# Side-chain substitutions in a nanobody against a Streptomyces beta-trefoil lectin domain

A surface that mixes small hydrophobic side chains, charged groups and exposed backbone poses a chemical problem: a binder has to cover the nonpolar parts without leaving buried polar groups unpaired. The site examined here, on a ricin-type beta-trefoil lectin domain protein from Streptomyces, presented this mixture across its strands and loops.

Target sequence: MPVADPLPTASTFTLKGTGSGRCLDVPNGQTGVQVQIYACSGNANQTITRTSAGELRVSGKCLAANADGTTTGTKVILWACNGKTSQQWSFRVDGSIVNRSNGLVLDVTGAGTANGAKVQLWTGLGTANQTWTRS

Starting nanobody sequence: EVQLVESGGGTVQPGGSLRLSCEVSGTFFSIYRAGWDRQAPGKQRELVATIFSDGEAFYADSVKGRFAISRDKDKNTVYLEMNNLKPEDTAVYYCDVVTRNLVTGRYRQSWGQGTQVTVSS

In silico complex, binder last:
């Protein structure tokens, strides 16, 4: 059964990559820098708040497709929230997270598993480096 | 391995419509995701529409409200209905599928050969 918002829990969580066991991480909480995976710390730079508009906020800023990019390989960055679909995301039951402006999914580049592996937008392939769990 | 056969491209005037089809054939597969990419001269290939196995579809902002992706699961065919076409839509359109091999469980992305869509007066 598909569930648009499957958890009744608070809207704040971490995103753990199934392929790496590491969490989505904004390096030093910096805006404009490509997000990565890193060992799960519970720190603010890995703490995500989902808004009703589909934003994924970290410290009051939004995960975004860099420069509203629509191609595979587009970097995912932290940026000032601007209300555009490039900053809106859909969670799918298969564990993928889809950018609403282009239909591409959050992807750990090269299926990397190490700290610092970068997160980009890519075609949904059903692979573990594109699957995330909330915790 | 699957094979993809695209059809439906052509030349139309601005405001016109076309319907692209992509028939996917092979053995022991299911379609995890299908989509249409396009590449205009001098530009990178971009995903314009995608549809997942449960029917959920997503679109590039440049085509929202004008393009509609659908699939016929019985025929393993993916469609792109393109309405209110603009010169900017001129490109080679590629069917793009991700299939799961039902024997091995492996996922594989496959591309069609492409079909030209030209929008000019």
């Amino acid at each position: 059964m598909p569930v648009a918002d499957p958890l009744p829990t608070a809207s704040t969580f971490t995103l753990k990559g199934t392929g790496s066991g590491r969490c989505l991480d904004v390096p030093n909480g910096q805006t404009g820098v490509q997000v990565q995976i890193y060992a799960c710390s519970g720190n603010a730079n890995q703490t995500i708040t989902r808004t009703s508009a589909g934003e994924l906020r970290v410290s009051g800023k939004c995960l975004a497709a860099n420069a509203d990019g629509t191609t595979t390989g587009t970097k995912v960055i932290l940026w000032a929230c601007n209300g555009k679909t490039s900053q809106q995301w859909s969670f799918r039951v298969d564990g993928s997270i889809v950018n609403r402006s282009n239909g591409l999914v959050l992807d750990v580049t090269g299926a990397g598993t190490a700290n610092g592996a970068k997160v980009q937008l890519w075609t949904g392939l059903g692979t573990a480096n594109q699957t995330w769990t909330r915790s | 391995e699957v094979q993809l056969v695209e059809s439906g491209g052509g030349t139309v005037q601005p405001g016109g419509s076309l319907r692209l089809s992509c028939e996917v054939s092979g053995t022991f597969f299911s379609i995890y995701r299908a989509g249409w990419d396009r590449q205009a001269p001098g530009k990178q290939r971009e995903l314009v529409a995608t549809i997942f196995s449960d029917g959920e579809a997503f679109y590039a902002d440049s085509v929202k409200g004008r393009f509609a992706i659908s699939r016929d699961k019985d025929k393993n065919t993916v469609y792109l209905e393109m309405n209110n076409l603009k010169p900017e839509d001129t490109a080679v359109y590629y069917c793009d599928v991700v299939t799961r091999n039902l024997v091995t469980g492996r996922y594989r992305q496959s591309w069609g050969q492409g079909t030209q869509v030209t929008v000019s007066s």

All structures and outcomes were computed, and none was tested by experiment. Numbering is sequential along each chain and follows no antibody scheme. Residues belong to the nanobody unless assigned to the target.

In the starting model, CDR2 lay across target R92, V98 and G103, with D54 and E56 forming salt bridges to the arginine. CDR1 and CDR3 met the target loop from T123 to G126. Each step modified the running best, initially this design.

## 1. F52H and D96Y

F52 in CDR2 rested against target R92 and V98, while D96 in CDR3 grazed target T123. Together, F52H and D96Y gave a large predicted loss and were discarded. The variant could not be placed reliably on the target. Either the smaller, more polar ring at 52 or the bulky replacement of a charge at 96 could have been responsible.

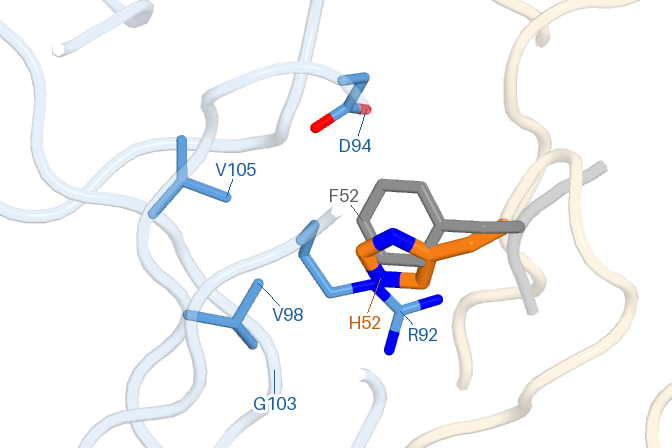
F52H is shown with the old side chain in gray, the new one in orange, and target R92, D94, V98, G103 and V105 in blue. Each close-up shows one of several predicted models, with close polar atoms joined by dashes; the text goes by what most predictions agree on, which may be fewer bonds.

## 2. V98W

V98W enlarged a CDR3 residue that touched target L125. Predicted affinity was far lower, and no dependable binding mode emerged. An indole probably needed more room than the valine had occupied beside the leucine.

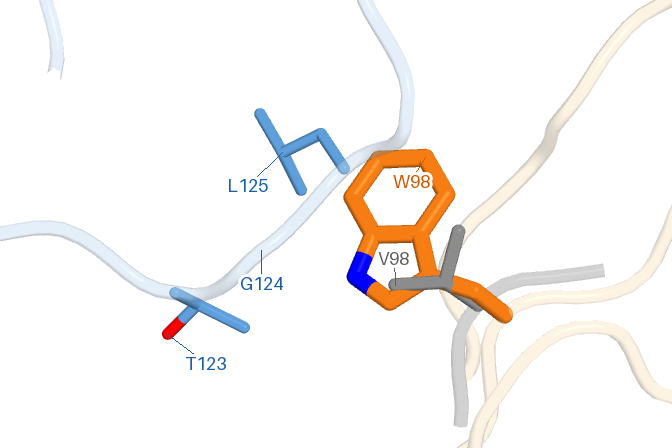
Nanobody V98W is shown beside target T123, G124 and L125.

## 3. V103I

V103I added a carbon to a CDR3 side chain with no consistent target contact. The variant was predicted to bind better and became the running best.

I103 also lacked a persistent contact. Elsewhere, L47 reached target N102, T50 hydrogen-bonded to that residue's backbone, and A60 formed a main-chain hydrogen bond with target S101. Hydrogen bonds from E46 to target T70 and from K64 to the backbone of target R100 disappeared. The effect was presumably indirect, since nothing at the substituted position explained it.

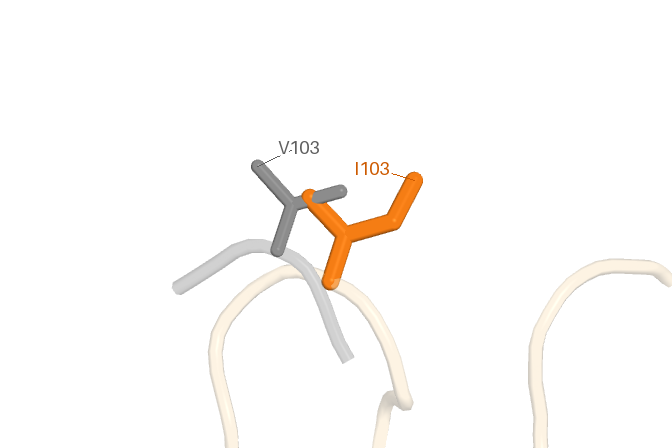
V103I is shown with no target residue near enough to be drawn.

## 4. Q109H

Q109 in CDR3 hydrogen-bonded to target T123 and lay against both it and target L125. With Q109H, the design was expected to be a weaker binder. Histidine kept the packing but lost the hydrogen bond, and Y32 lost contact with target G124. The rigid ring may have been unable to position a polar atom as the flexible glutamine had.

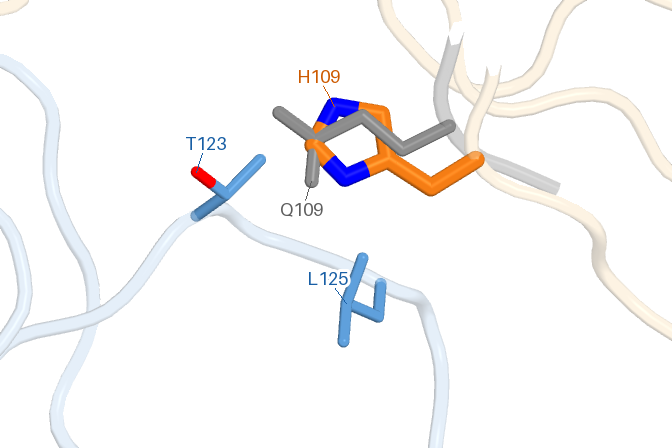
Q109H is shown with target T123 and L125.

## 5. F58L

F58L replaced a CDR2 ring that spanned target S90, V98, R100, N102 and G103. By the model, this variant was much less likely to bind, and its position on the target was uncertain. Leucine is also hydrophobic, which suggested that this patch needed the broad, flat face of a ring.

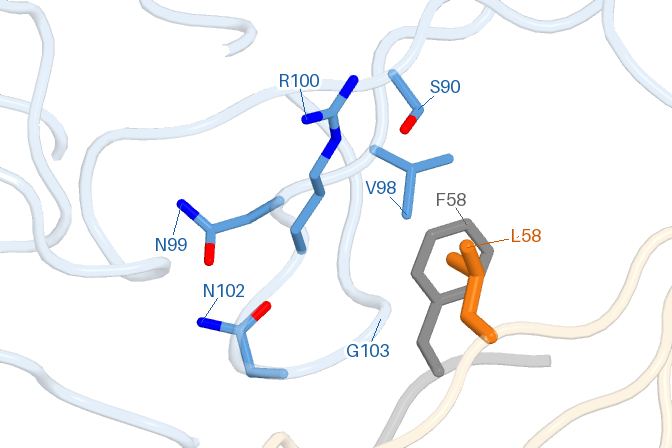
F58L is shown among target S90, V98, N99, R100, N102 and G103.

## 6. F52W

F52W put a larger aromatic group where phenylalanine met target R92 and V98. Predicted affinity was lower. Tryptophan kept those contacts and reached target V105, but T50 and A60 lost their hydrogen bonds to the target backbone. The extra bulk may have displaced the neighboring part of the interface.

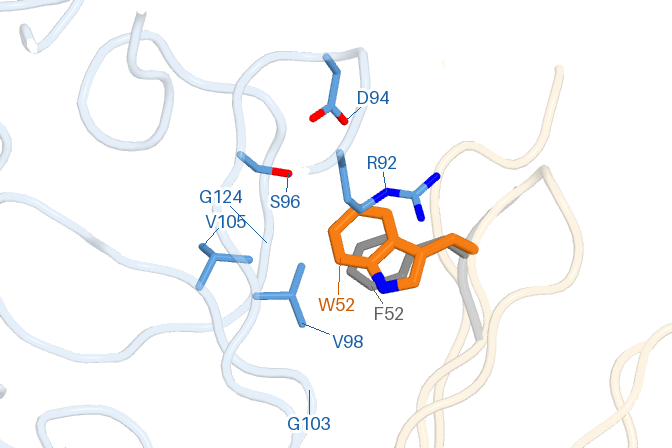
F52W is shown with nearby target residues, including R92, V98 and V105.

## 7. F52Q

F52Q exchanged the same ring, lying against target R92 and V98, for a neutral amide. A large predicted loss followed, with no trustworthy model of the complex. Glutamine probably offered too little nonpolar surface to cover the valine and the side of the arginine.

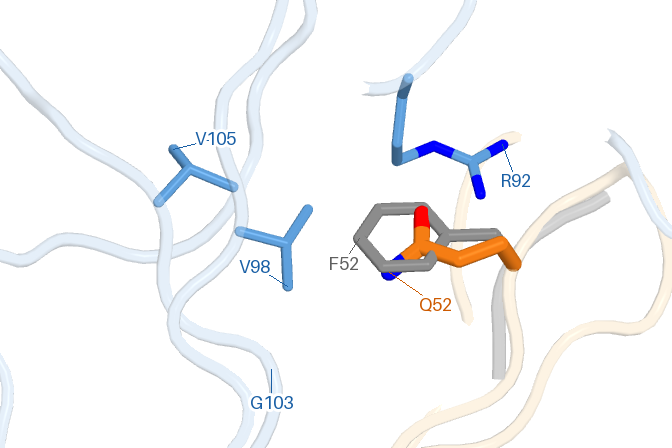
F52Q is laid onto the earlier design's pose, beside target R92, V98, G103 and V105.

## 8. F52R

F52R introduced a positive charge at the contact with target R92 and V98. The variant was predicted to bind far worse and had no well-defined placement. Besides removing the ring, arginine may have repelled target R92 and competed with it for the nanobody's D54 and E56.

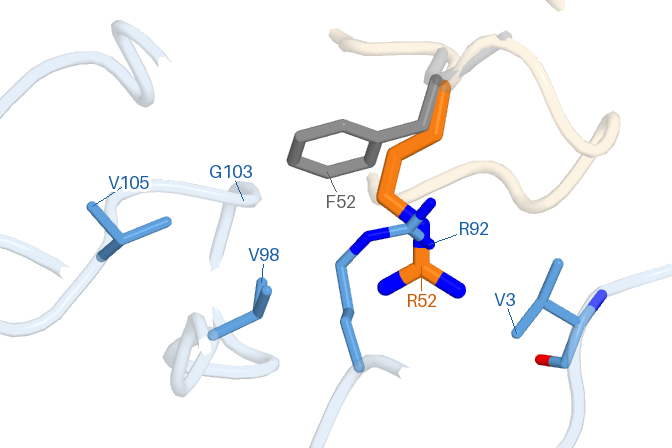
F52R is laid onto the earlier design's pose, near target V3, R92, V98, G103 and V105.

## 9. F58Y and Q109T

F58Y added a hydroxyl to the ring covering the patch around target V98, and Q109T shortened the side chain touching target T123 and L125. The pair was expected to make a much weaker binder. No reliable interface was obtained. Burial of the hydroxyl and loss of reach at 109 were both plausible causes, and this step could not separate them.

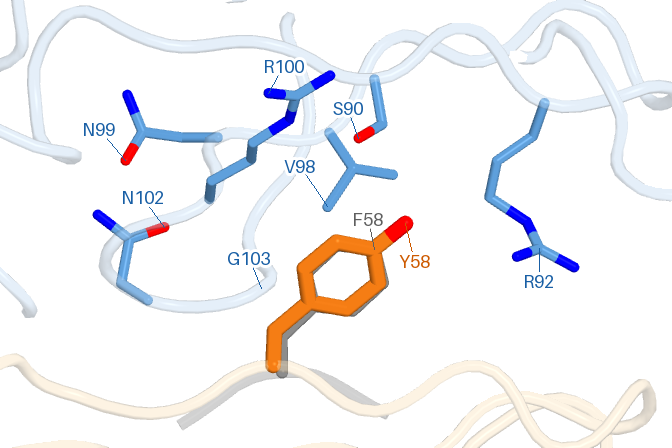
F58Y is shown with surrounding target residues, including S90, R92, V98 and G103.

## 10. Y32Q

Y32 in CDR1 hydrogen-bonded to target D94 and lay along target G124, L125 and G126. Y32Q lowered predicted affinity sharply, leaving the binding geometry unresolved. Glutamine can donate hydrogen bonds, but it probably could not both reach the aspartate and cover the glycine-rich loop.

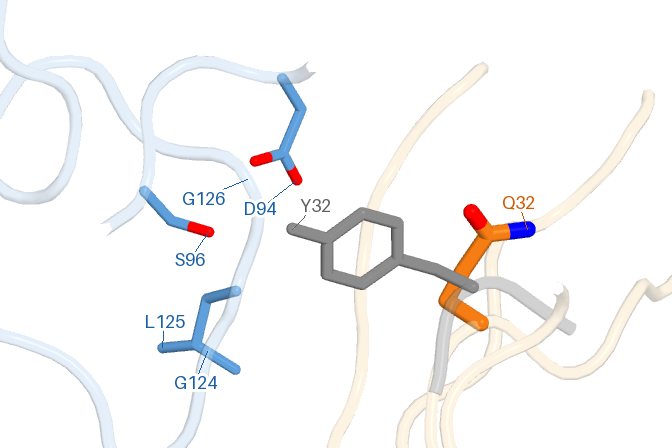
Y32Q is shown with target D94, S96, G124, L125 and G126.

## 11. Q109G

Q109G removed the side chain that hydrogen-bonded to target T123 and touched target L125. The model rated binding far less likely and gave no credible complex. Loss of both the packing and the polar contact was a likely cause, perhaps compounded by a more flexible backbone.

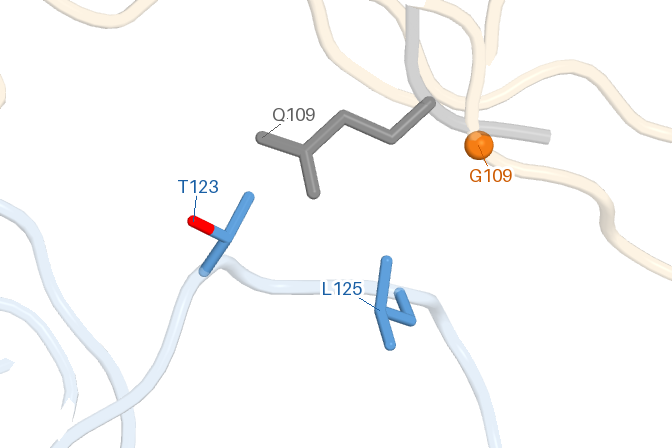
Q109G is shown next to target T123 and L125.

## 12. Y32L and Y107H

Y32L and Y107H replaced tyrosines that both touched target L125 and G126. Y32 also contacted target G124 and hydrogen-bonded to target D94. The result was a large predicted loss, without a dependable placement. Leucine cannot supply that hydrogen bond, which may have contributed, but neither substitution was tested alone.

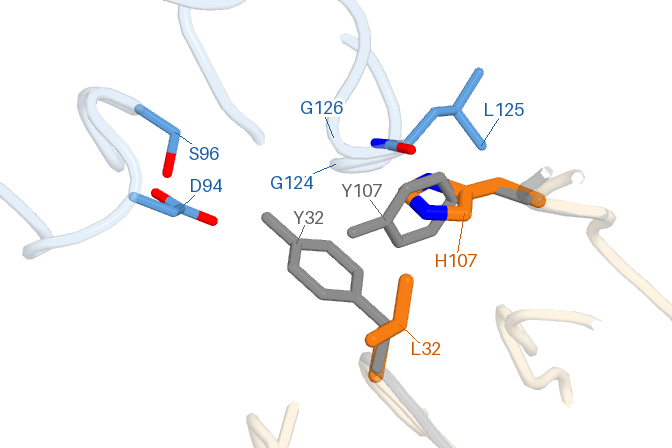
Y32L and Y107H are shown with target D94, S96, G124, L125 and G126.

## 13. Y107N

Y107N put a small amide in place of the CDR3 ring resting on target L125 and G126. Predicted affinity was higher, and the substitution joined V103I in the running best.

N107 hydrogen-bonded to the backbone of target L125. R33 gained packing and a backbone hydrogen bond at target G124, a residue that Y32 no longer touched. L47 shifted from target N102 to target G103, and T50 lost its bond to target N102. Removing the bulky ring may have let the nanobody settle differently against the target loop.

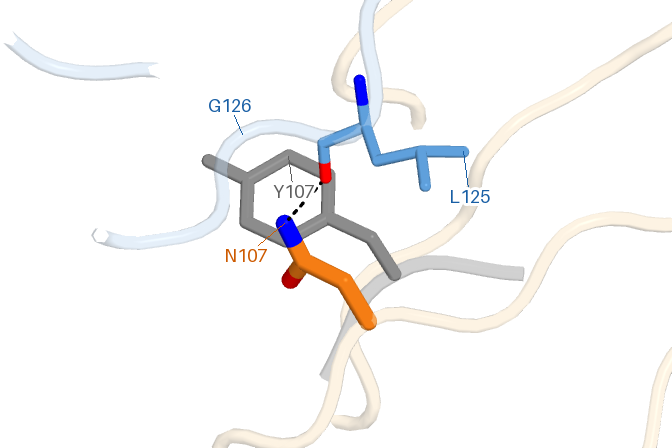
Y107N is shown beside target L125 and G126.

## 14. F52Y and Y59K

In the new running best, F52 leaned on target R92, while Y59 only brushed target R100, S101 and N102. With F52Y and Y59K, the design was predicted to bind worse.

Y52 touched target R92 and V98 and hydrogen-bonded to the backbone of target G103, while K59 stayed peripheral. L47 moved back from target G103 to target N102, T50 regained its bond there, and F58 reached target R100. However, R33 and D61 lost their hydrogen bonds to the backbone of target G124 and S101, respectively. Those losses may have outweighed the new contacts, though neither substitution could be singled out.

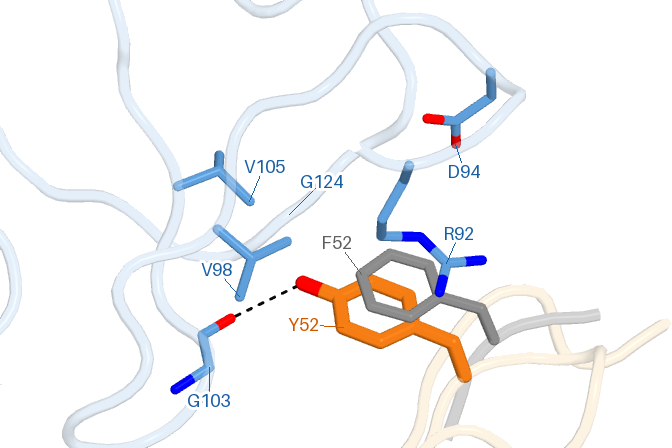
F52Y is shown with target R92, D94, V98, G103, V105 and G124.

## 15. T50Q and F52N

T50Q lengthened a CDR2 residue in marginal contact with target G103, and F52N replaced the ring against target R92. Predicted affinity fell steeply, and no convincing complex was found. Loss of the ring was a plausible cause, as with F52Q, although crowding by Q50 could also have mattered.

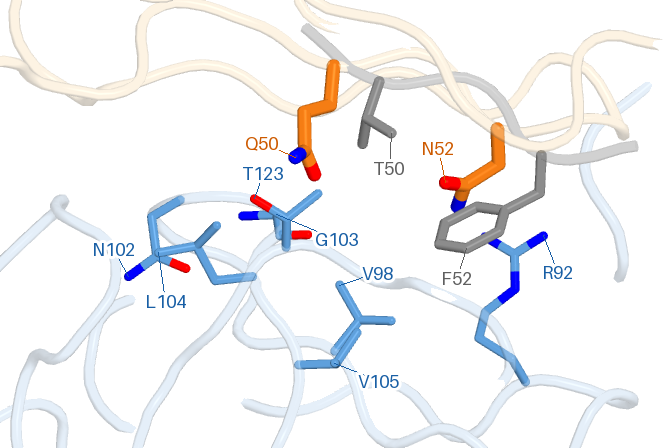
T50Q and F52N are shown with nearby target residues, including R92, V98, G103 and L104.

## 16. N107M

N107M replaced the amide bonded to the backbone of target L125 with a flexible, nonpolar chain. Predicted affinity was essentially unchanged, and the running best kept N107. Methionine only skimmed target L125 and G126. The hydrogen bond therefore seemed dispensable, and the gain in step 13 may have owed more to the removal of tyrosine.

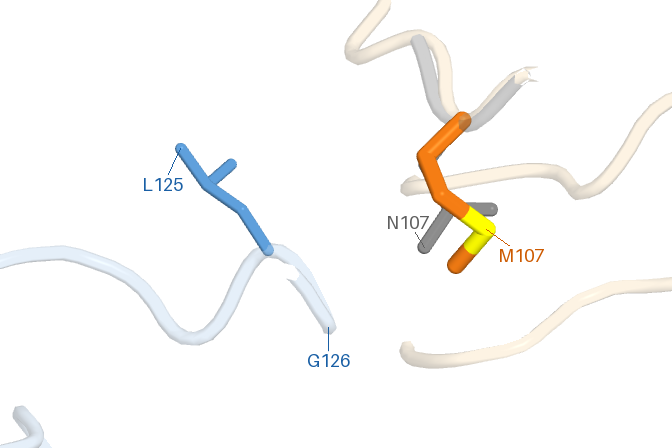
N107M is shown with target L125 and G126.

## 17. F52H

F52H, this time alone, changed the phenyl ring against target R92 to an imidazole. The variant was expected to be a far weaker binder. H52 still touched target R92, so the contacts did not explain the loss. Histidine may have been too small and polar for this partly hydrophobic patch.

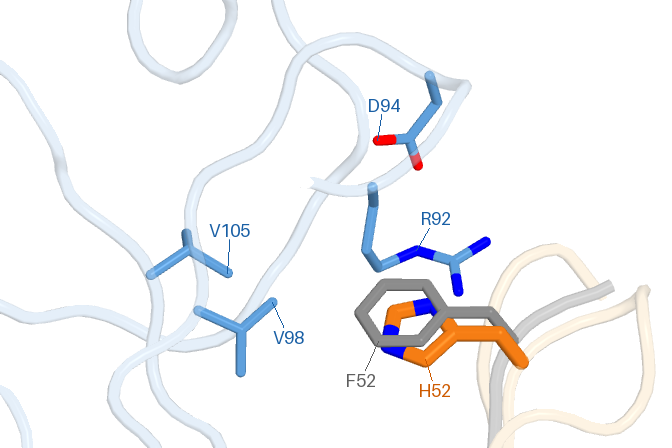
F52H is shown with target R92, D94, V98 and V105.

## 18. A34M and F52Y

A34M enlarged a CDR1 residue with no lasting target contact, and F52Y added a hydroxyl to the ring against target R92. The pair produced a predicted gain and was carried forward.

M34 made no consistent contact, and Y52 stayed against target R92, so these contacts offered no explanation. Methionine might have improved packing within the nanobody. F52Y had accompanied a predicted loss in step 14, which suggested that its partner mattered, but neither A34M nor F52Y was tested alone.

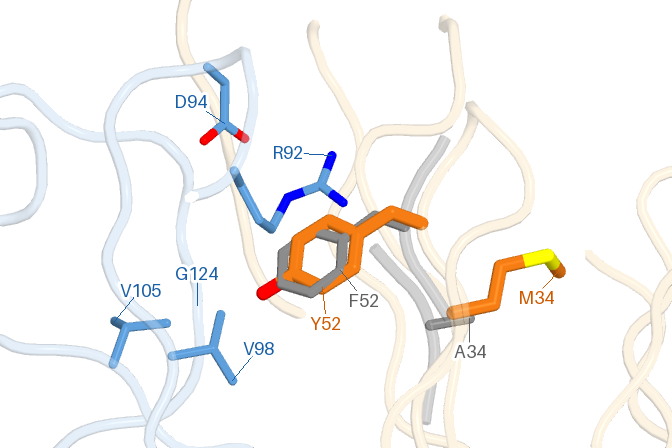
F52Y and A34M are shown with target R92, D94, V98, V105 and G124.

## The final design and what the predictions favored

The overall best design came from step 18 and carried A34M, F52Y, V103I and Y107N. It was predicted to bind far better than the starting nanobody, and its interface was modelled with confidence.

Final sequence: EVQLVESGGGTVQPGGSLRLSCEVSGTFFSIYRMGWDRQAPGKQRELVATIYSDGEAFYADSVKGRFAISRDKDKNTVYLEMNNLKPEDTAVYYCDVVTRNLITGRNRQSWGQGTQVTVSS

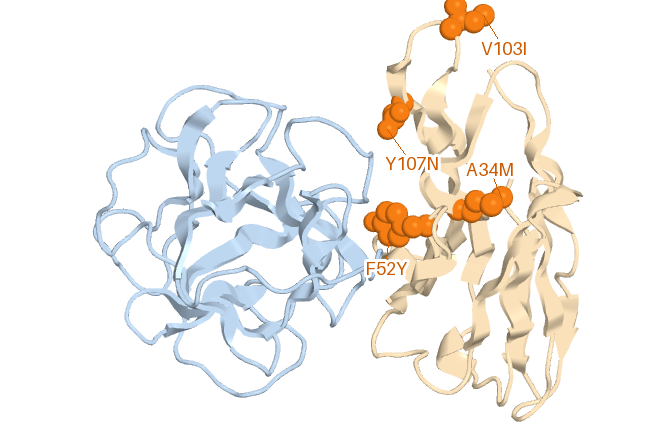
The final complex is shown with the target in pale blue, the nanobody in pale orange, and side chains that differ from the start as orange spheres.

Over the target's strands, the predictions favored phenylalanine or tyrosine at 52, against target R92, and phenylalanine at 58, across target S90, R92 and V98. The acidic D54 and E56 paired with target R92, while framework residues Q44, L47, D61 and K64 extended the interface, although none of these was varied.

At the target's T123 to G126 loop, the predictions favored tyrosine at 32, bridging to target D94, a compact valine at 98 against target L125, and glutamine at 109, hydrogen-bonded to target T123. Asparagine was preferred to tyrosine at 107, and methionine served about as well as asparagine. Outside the direct contacts, I103 was favored, as was M34 in combination with Y52.

The changes to avoid, by these predictions, were histidine, glutamine, arginine or tryptophan at 52, leucine at 58, glutamine at 32, tryptophan at 98, and glycine or histidine at 109.